Design review: a minibinder for a Nomurabacteria pyridoxamine 5'-phosphate oxidase domain protein

This site asks a binder to handle two kinds of chemistry side by side. A helical stretch mixes nonpolar side chains with charges of both signs, while the adjoining loop offers backbone groups that need well-placed hydrogen-bond partners. The target is the pyridoxamine 5'-phosphate oxidase N-terminal domain-containing protein from Candidatus Nomurabacteria. All structures here are modeled, and every effect on binding is a prediction rather than a measurement.

Target sequence: MFMDNKLLKEIITFLKGDKQKLCTVNTVTEDCKPESAFVYYTFDENLNIYFITRAGSRKYQNGLKNPNISFVTFTENPPKTLQLEGTLSVVTDPKAQRELFPELVTLATERNLVPPISQMDTSEVMFMKITPTWVRFGNFELGRNGDMFQEIKIKG

Starting binder, 88 residues: MRIARITIRKTNGRVSVSGRFLDPGESTTNRVYRSRDDDEIIQEFNFPLPDDDPDELEELVNNFVRAFRRRDRDDRRDRRDRRDRRDR

The predicted pose of the binder on its target:
């Protein structure tokens, strides 16, 4: 009980410290082949992962047919990683979209980069959610003398 | 349904955010512009709102402002944490 709460706080701290907010998401094609893509992400206190994608994208189309998805991100300094498996769904609640949209699209502005949704019509923008079912947090500072990897299975 | 346009202007590191409802027939494509002869970036993001309520538009603009403020707070905290480790 204490370990789960402590680990959750540690993962949240890690995700907050990832200033790029760039990850890979990994979807499965109709014929069971893996496909990977980079997306900007944000998250909530329950480790749900959110991102925006184009309605015609492969990750969106794969997700419509097979909602199983995985996520990974890492930092080098400090050397940590989060792996996550979960179920993909579309965020349709307008209030949730209004909170997510600024969070997801302003990352590029701070870096003077072109946002991924540029040249995309607003009707093509899909808000996506990954509900986690399994997570694995890695802290490579600990080495073999500590708990380098810690896992949580999350029943949905 | 009305489309709201949020305009983000970044000039010399300073960010301002504004919003308006689009007129019928205006393009709803998200765009990025760079100003001639300076380091200004203007970004236009379009977002559908369920009605033309000005309070909904204000809330959306405020959500953008809060997102920028949160990142600024996080950056200041990270600098303090690094300095504290070096000093002790």
């Amino acid at each position: 009980m204490f370990m789960d709460n402590k680990l959750l706080k540690e993962i949240i701290t890690f995700l907050k410290g990832d200033k790029q907010k760039l990850c890979t998401v990994n979807t499965v094609t109709e014929d069971c082949k893996p496909e990977s893509a980079f997306v900007y992400y944000t998250f909530d206190e329950n480790l749900n992962i959110y991102f925006i994608t184009r309605a015609g994208s492969r990750k969106y189309q794969n997700g419509l047919k097979n909602p199983n998805i995985s996520f990974v991100t890492f930092t080098e300094n400090p050397p940590k990683t989060l792996q996550l498996e979960g179920t993909l769904s579309v965020v349709t609640d307008p209030k949730a979209q209004r909170e997510l949209f600024p969070e997801l699209v302003t990352l590029a502005t701070e870096r003077n980069l072109v946002p991924p949704i540029s040249q995309m019509d607003t009707s093509e923008v899909m808000f996506m959610k990954i509900t986690p079912t399994w997570v694995r947090f890695g802290n490579f500072e600990l080495g073999r003398n500590g708990d380098m990897f810690q896992e949580i299975k999350i029943k949905g | 349904m009305r489309i709201a346009r949020i305009t983000i202007r970044k000039t010399n590191g300073r960010v301002s955010v504004s919003g308006r409802f689009l007129d019928p027939g205006e393009s709803t494509t998200n765009r990025v512009y760079r100003s001639r002869d300076d380091d200004e970036i203007i970004q236009e993001f379009n977002f559908p709102l369920p009605d033309d309520d000005p309070d909904e538009l204000e809330e959306l603009v405020n959500n953008f402002v809060r997102a920028f403020r949160r990142r600024d707070r996080d950056d200041r905290r990270d600098r303090r944490d690094r300095r504290d480790r070096r000093d002790r």

The binder meets the target mainly with a loop, its third and fourth strands and its helix. Each mutant is made from the working design, the best one so far, and compared with it. Mutations always refer to the binder.

1. Set against the working design, at this point the starting binder, p.Asp78Glu is predicted to bind about equally well. Asp78, on the binder's helix, forms a salt bridge with target Lys19, whereas the longer Glu only grazes that lysine. The bridge apparently contributes little, and Asp stays.

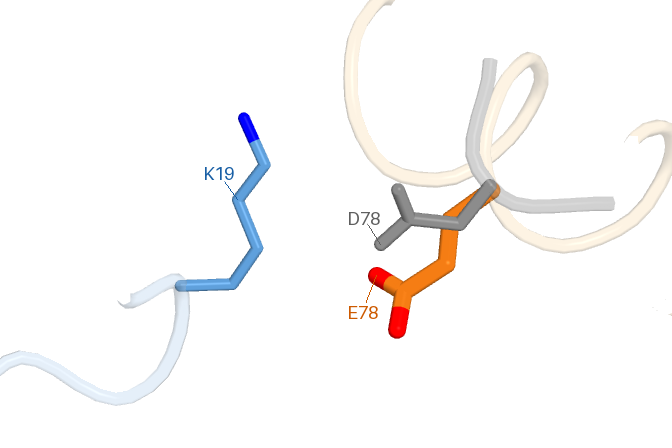
The p.Asp78Glu site near target Lys19, with the old binder laid onto the new pose, the old side chain gray, the new one orange and target residues blue. Only one of the repeated predictions is pictured each time, with dashes for its possible hydrogen bonds; the text follows the consensus of the predictions, so the two can differ.

2. The p.Asn30Ser mutant is no different from the working design in predicted binding. Asn30, in the binder's loop, rests on target Ile117 and hydrogen-bonds to the backbone at Gln119 and Met120. Ser merely brushes Ser118, and binder Thr28 and Thr29 lose contacts too. New packing by binder Val32, Phe45 and Glu56 may compensate. Asn is retained.

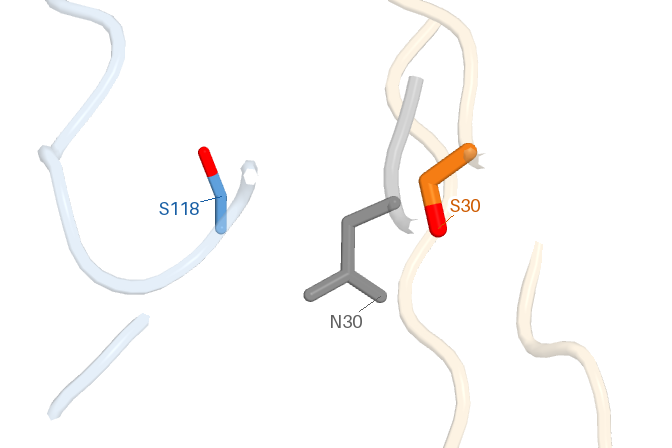
The p.Asn30Ser site and target Ser118, with the old binder laid onto the new pose.

3. The p.Phe64Leu mutation is predicted to hurt binding. From the binder's helix, Phe64 covers target Phe101, Pro102, Val105 and Thr106. Leu still reaches Phe101 and Pro102 but gives up Val105 and Thr106, and binder Asn30 and Gln43 also lose some contact. A nonpolar side chain alone seems insufficient for a patch this broad, so Phe stays.

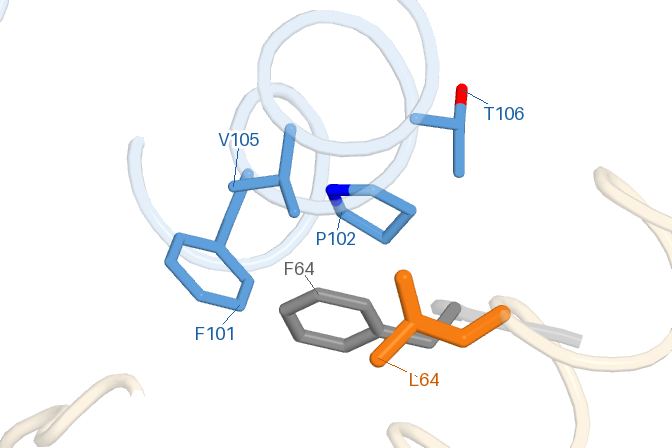
The p.Phe64Leu site with target Phe101, Pro102, Val105 and Thr106.

4. In the model, p.Asn30Thr engages the target about as strongly as the working design does. Thr trades the loop contacts of Asn30 for a hydrogen bond to the backbone of target Ser118. Binder Thr28 and Thr29 again lose contacts, while Val32 and Phe45 gain packing and Glu59 pairs with target Arg98. As with Ser, an alternative arrangement seems to serve equally well, and the mutation is not adopted.

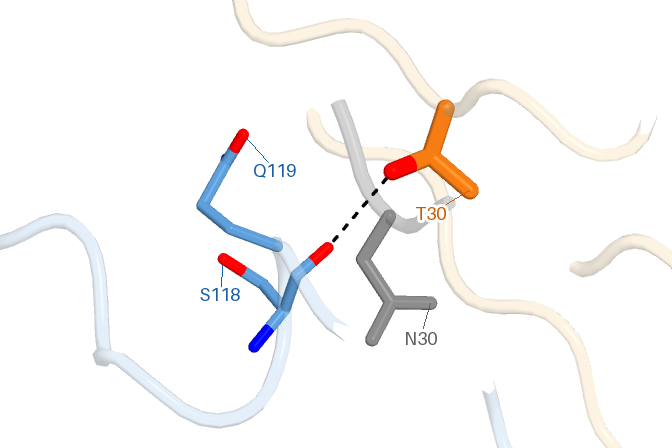
The p.Asn30Thr site with target Ser118 and Gln119, the old binder laid onto the new pose.

5. When p.Phe64Glu is compared with the working design, its predicted binding is worse. The model cannot place this mutant reliably, so its contacts are unknown. A likely cause is that a carboxylate is costly to strip of water and a poor substitute for a ring over the largely nonpolar patch around target Phe101 and Val105. Phe remains.

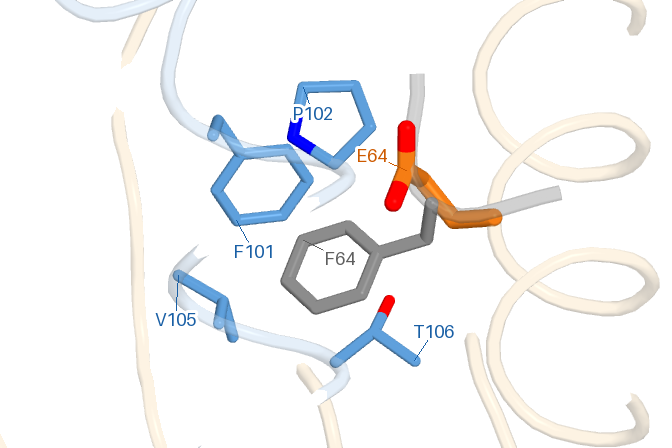
The p.Phe64Glu site with target Phe101, Pro102, Val105 and Thr106.

6. The p.Arg31Lys mutant is expected to be much the same binder as the working design. Arg31, on the binder's third strand, has only glancing contact with target Gln119, and Lys has no consistent partner. The swap preserves the charge at a position that seems peripheral, and Arg is kept.

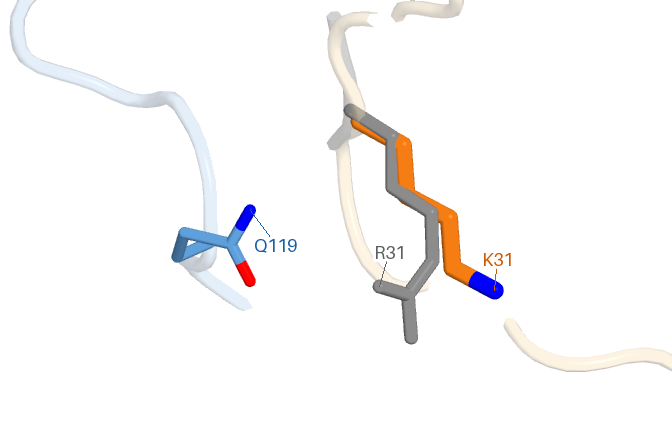
The p.Arg31Lys site near target Gln119.

7. The p.Ala67Val mutation is predicted to help binding. Ala67, on the binder's helix, scarcely reaches target Pro102, Glu103 and Thr106, while Val packs against Pro102 and Glu103. Its extra methyl groups plausibly fill a gap between the helices, outweighing the packing lost between binder Gln43 and target Pro115 and between binder Asn63 and target Pro102. This mutant becomes the working design.

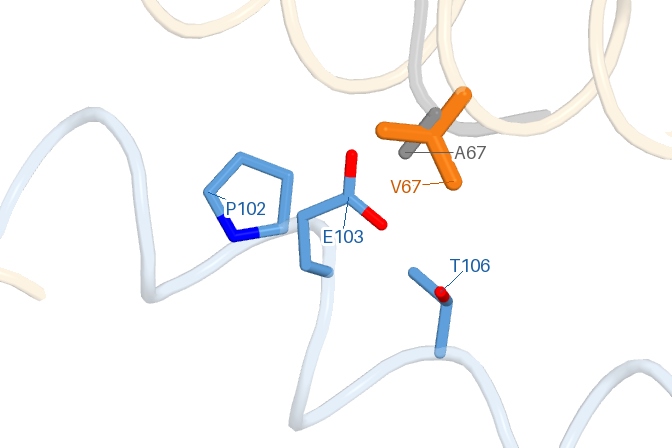
The p.Ala67Val site with target Pro102, Glu103 and Thr106.

8. The p.Ile8Leu mutant is modeled as engaging the target more strongly than the working design. On the binder's first strand, Ile8 just skims target Thr106, and Leu skims both Thr106 and Thr109. Such faint contacts do not explain the gain. Leu8 joins Val67 in the working design.

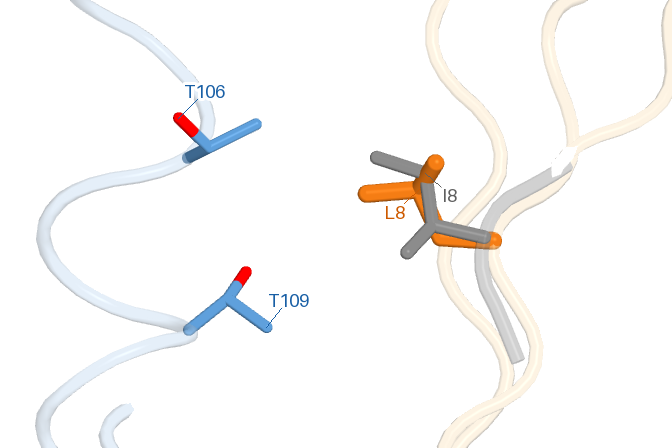
The p.Ile8Leu site with target Thr106 and Thr109.

9. Compared with the working design, p.Leu8Ile+p.Asn63Asp has better predicted binding. Position 8 returns to its light touch on target Thr106. On the binder's helix, Asn63 has only marginal contact with target Arg98, Glu99 and Pro102, but Asp forms a salt bridge with Arg98, as binder Glu59 now does too. This sequence differs from mutant 7 only by Asp63 and comes out ahead of the design that beat it, which points to the added negative charge as the benefit. Ile8 and Asp63 go forward with Val67.

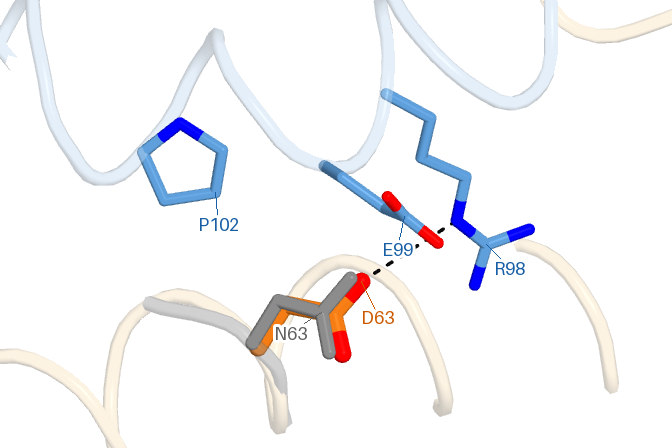
The p.Asn63Asp site with target Arg98, Glu99 and Pro102.

10. The p.Asn46Trp mutant is predicted to be a far weaker binder than the working design. At this position on the binder's fourth strand, both Asn and Trp make only slight contact with target Phe101 and Thr122, and binder Asn30, Val32 and Arg34 even gain contacts. These contacts do not account for the drop, though the bulky indole might disturb the strand. Asn stays.

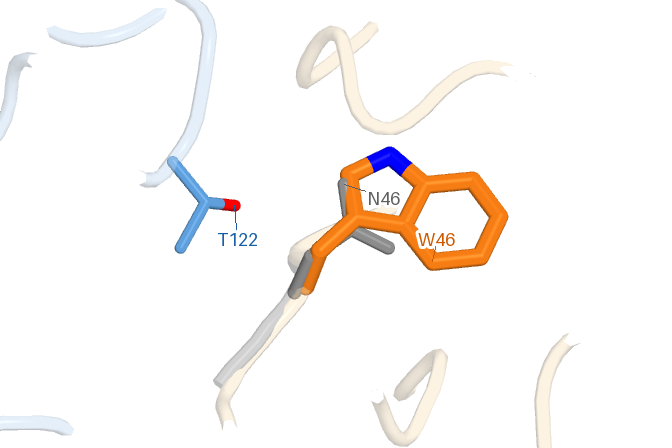
The p.Asn46Trp site near target Thr122.

11. The p.Ile41Leu mutation is neutral for predicted binding. Ile41, also on the fourth strand, lies against target Asn112, whereas Leu lies against Thr109, and binder Leu60 loses its packing with target Arg98. The isomers seem to exchange one modest contact for another, and Ile is retained.

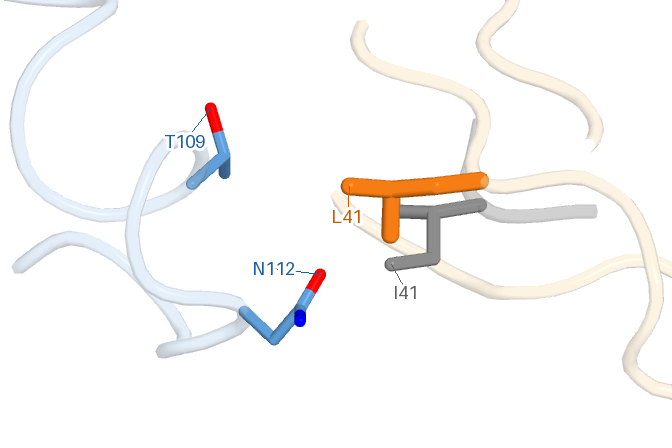
The p.Ile41Leu site with target Thr109 and Asn112.

12. In the model, p.Phe47Pro engages the target far less strongly than the working design. Phe47 extends from the binder's fourth strand to nestle among target Gln97, Arg98, Phe101 and Phe127. With Pro, no dependable pose emerges. Proline removes both the aromatic ring and a backbone hydrogen-bond donor, so lost packing and a distorted strand could each contribute. Phe is kept.

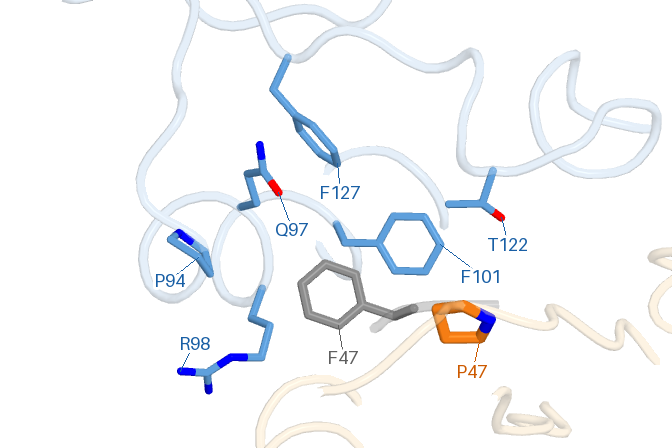
The p.Phe47Pro site with target Pro94, Gln97, Arg98, Phe101, Thr122 and Phe127.

13. Set against the working design, p.Val32Ser is predicted to bind better. Val32, on the binder's third strand, packs against target Pro115 and Ser118. Ser keeps the Pro115 contact, and its backbone hydrogen-bonds to Ser118. Binder Gln43 gains a hydrogen bond to the target's Leu113 backbone and regains Pro115, and binder Phe68 picks up Thr109, although Leu60 loses its packing with Arg98. The smaller side chain may let the target's loop settle closer. Ser32 enters the working design.

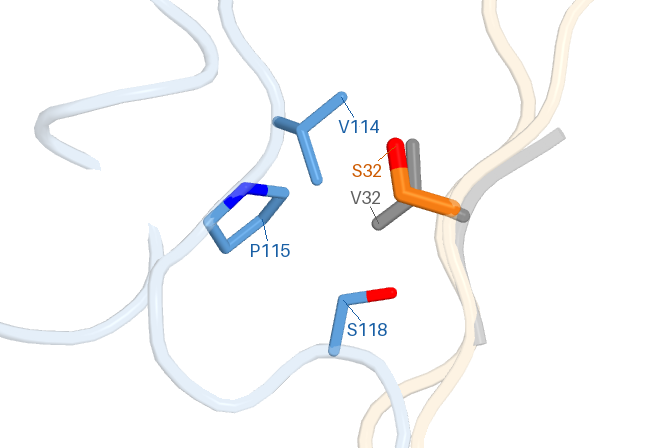
The p.Val32Ser site with target Val114, Pro115 and Ser118.

14. The p.Phe64His+p.Val67Ile mutant is expected to be a weaker binder than the working design. His64 holds target Phe101 and Pro102 but not Val105 or Thr106, while Ile67 keeps the same partners as Val. Among other shifts, binder Glu56 loses its salt bridge with target Arg98. The reduced coverage at position 64 resembles that of Leu and makes His the likelier cause, but neither mutation is tested alone. Both are dropped.

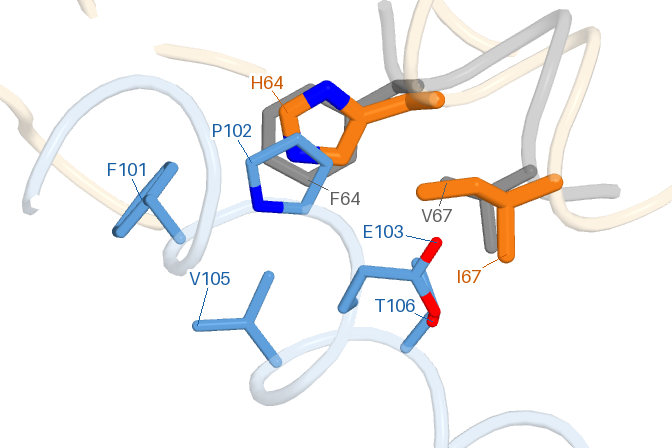
The p.Phe64His+p.Val67Ile sites with target Phe101, Pro102, Glu103, Val105 and Thr106.

15. The p.Glu59Ser mutation leaves predicted binding about unchanged. In the working design, Glu59 on the binder's helix now only brushes target Arg98. Ser hydrogen-bonds to that arginine, and binder Leu60 packs against it. With binder Glu56 and Asp63 already pairing with Arg98, the charge at position 59 may be dispensable. The working design keeps Glu.

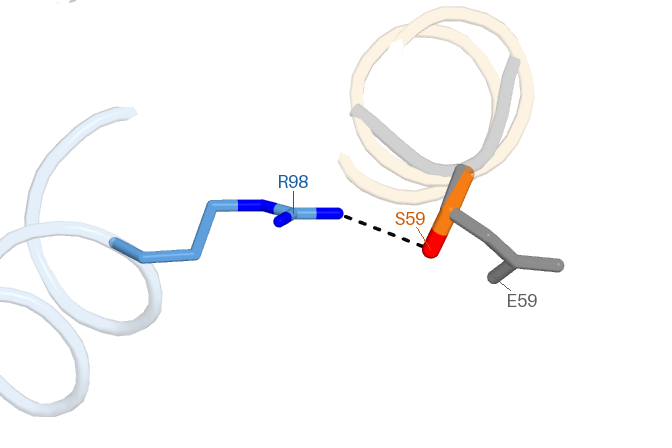
The p.Glu59Ser site with target Arg98.

16. The p.Asn30Glu+p.Phe47Tyr mutant is modeled as engaging the target far less strongly than the working design. Of the loop contacts made by Asn30, Glu retains only the backbone pairing with target Met120, and binder Thr28 and Ser32 also lose contacts. Tyr47 hydrogen-bonds to the target's Arg98 backbone and still packs on Arg98 and Phe101, but loses Gln97 and Phe127. A charge near target Asp121 or a hydroxyl in the aromatic pocket could be responsible, and the two cannot be separated here. Neither is kept.

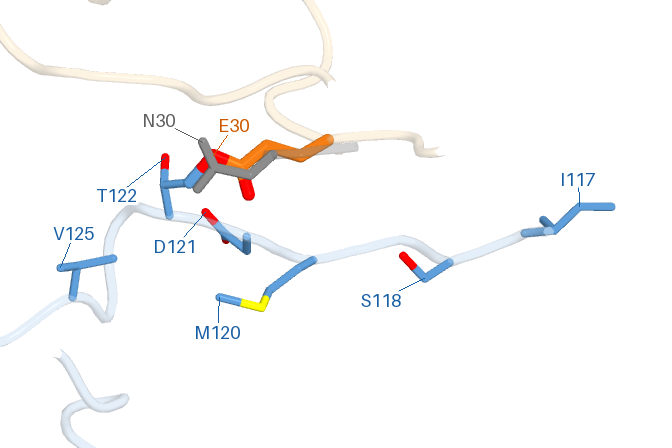
The p.Asn30Glu site with target Ile117, Ser118, Met120, Asp121, Thr122 and Val125.

17. When p.Phe45Trp is compared with the working design, its predicted binding is worse. Phe45, on the binder's fourth strand, sits between target Phe101 and Val105 on the helix and Pro115 and Ile117 on the loop. Trp exchanges Pro115 for Ser118, and the contacts of binder Thr28, Thr29 and Asn30 rearrange. The larger ring probably crowds a space that already suits Phe, which stays.

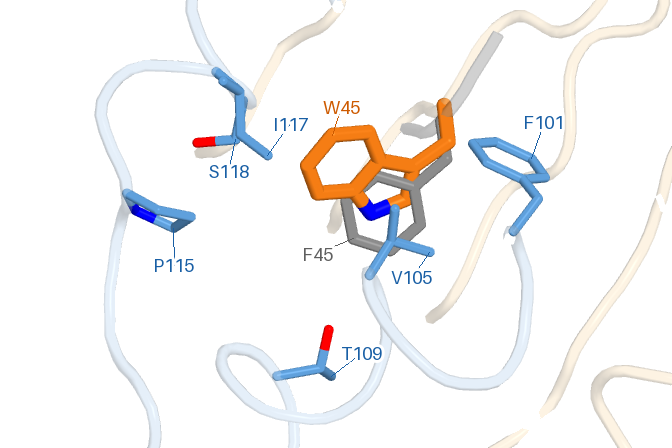
The p.Phe45Trp site with target Phe101, Val105, Thr109, Pro115, Ile117 and Ser118.

18. The p.Leu60Tyr mutant is about equal to the working design in predicted binding. Leu60, on the binder's helix, hardly meets target Arg98. Tyr packs against Arg98 and Pro102 and hydrogen-bonds to the Arg98 backbone. However, binder Asp63 loses its salt bridge and Val67 its contact with target Glu103, so gains and losses may cancel. Leu is retained.

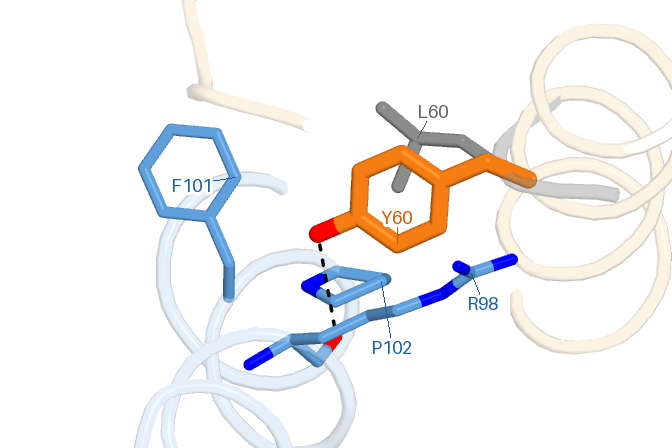
The p.Leu60Tyr site with target Arg98, Phe101 and Pro102.

The best design overall is mutant 13, which differs from the start by p.Val32Ser+p.Asn63Asp+p.Ala67Val. It is predicted to bind far better than the starting binder, and its interface is modeled with confidence.

Final binder: MRIARITIRKTNGRVSVSGRFLDPGESTTNRSYRSRDDDEIIQEFNFPLPDDDPDELEELVNDFVRVFRRRDRDDRRDRRDRRDRRDR

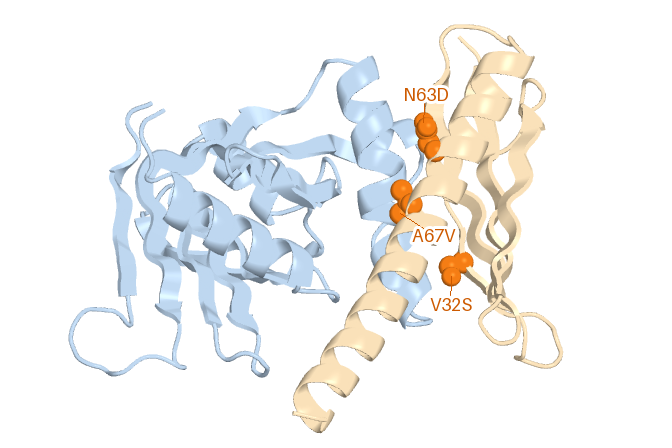
The whole final complex, with the target pale blue, the binder pale orange and the side chains that differ from the start shown as orange spheres.

For this target, the predictions favor a core of binder phenylalanines at positions 45, 47 and 64, gathered around target Phe101. They disfavor Leu or Glu at 64, Trp at 45 or 46, and Pro at 47. His64, Ile67, Glu30 and Tyr47 appear only in pairs predicted to weaken binding, so each remains individually uncertain.

Around that core, the predictions favor Val at binder position 67 against target Pro102 and Glu103, Asp at 63 to join Glu56 at target Arg98, and a small Ser at 32 beside target Pro115 and Ser118. Binder position 30 accepts the neutral polar residues Asn, Ser and Thr, and the substitutions tried at 31, 41, 59, 60 and 78 make little predicted difference. The final model also has binder Lys10, Thr28 and Gln43 hydrogen-bonding to the target, Phe68 packing on its helix, and Arg70 and Arg71 pairing with its Glu103, though no mutant tests these positions.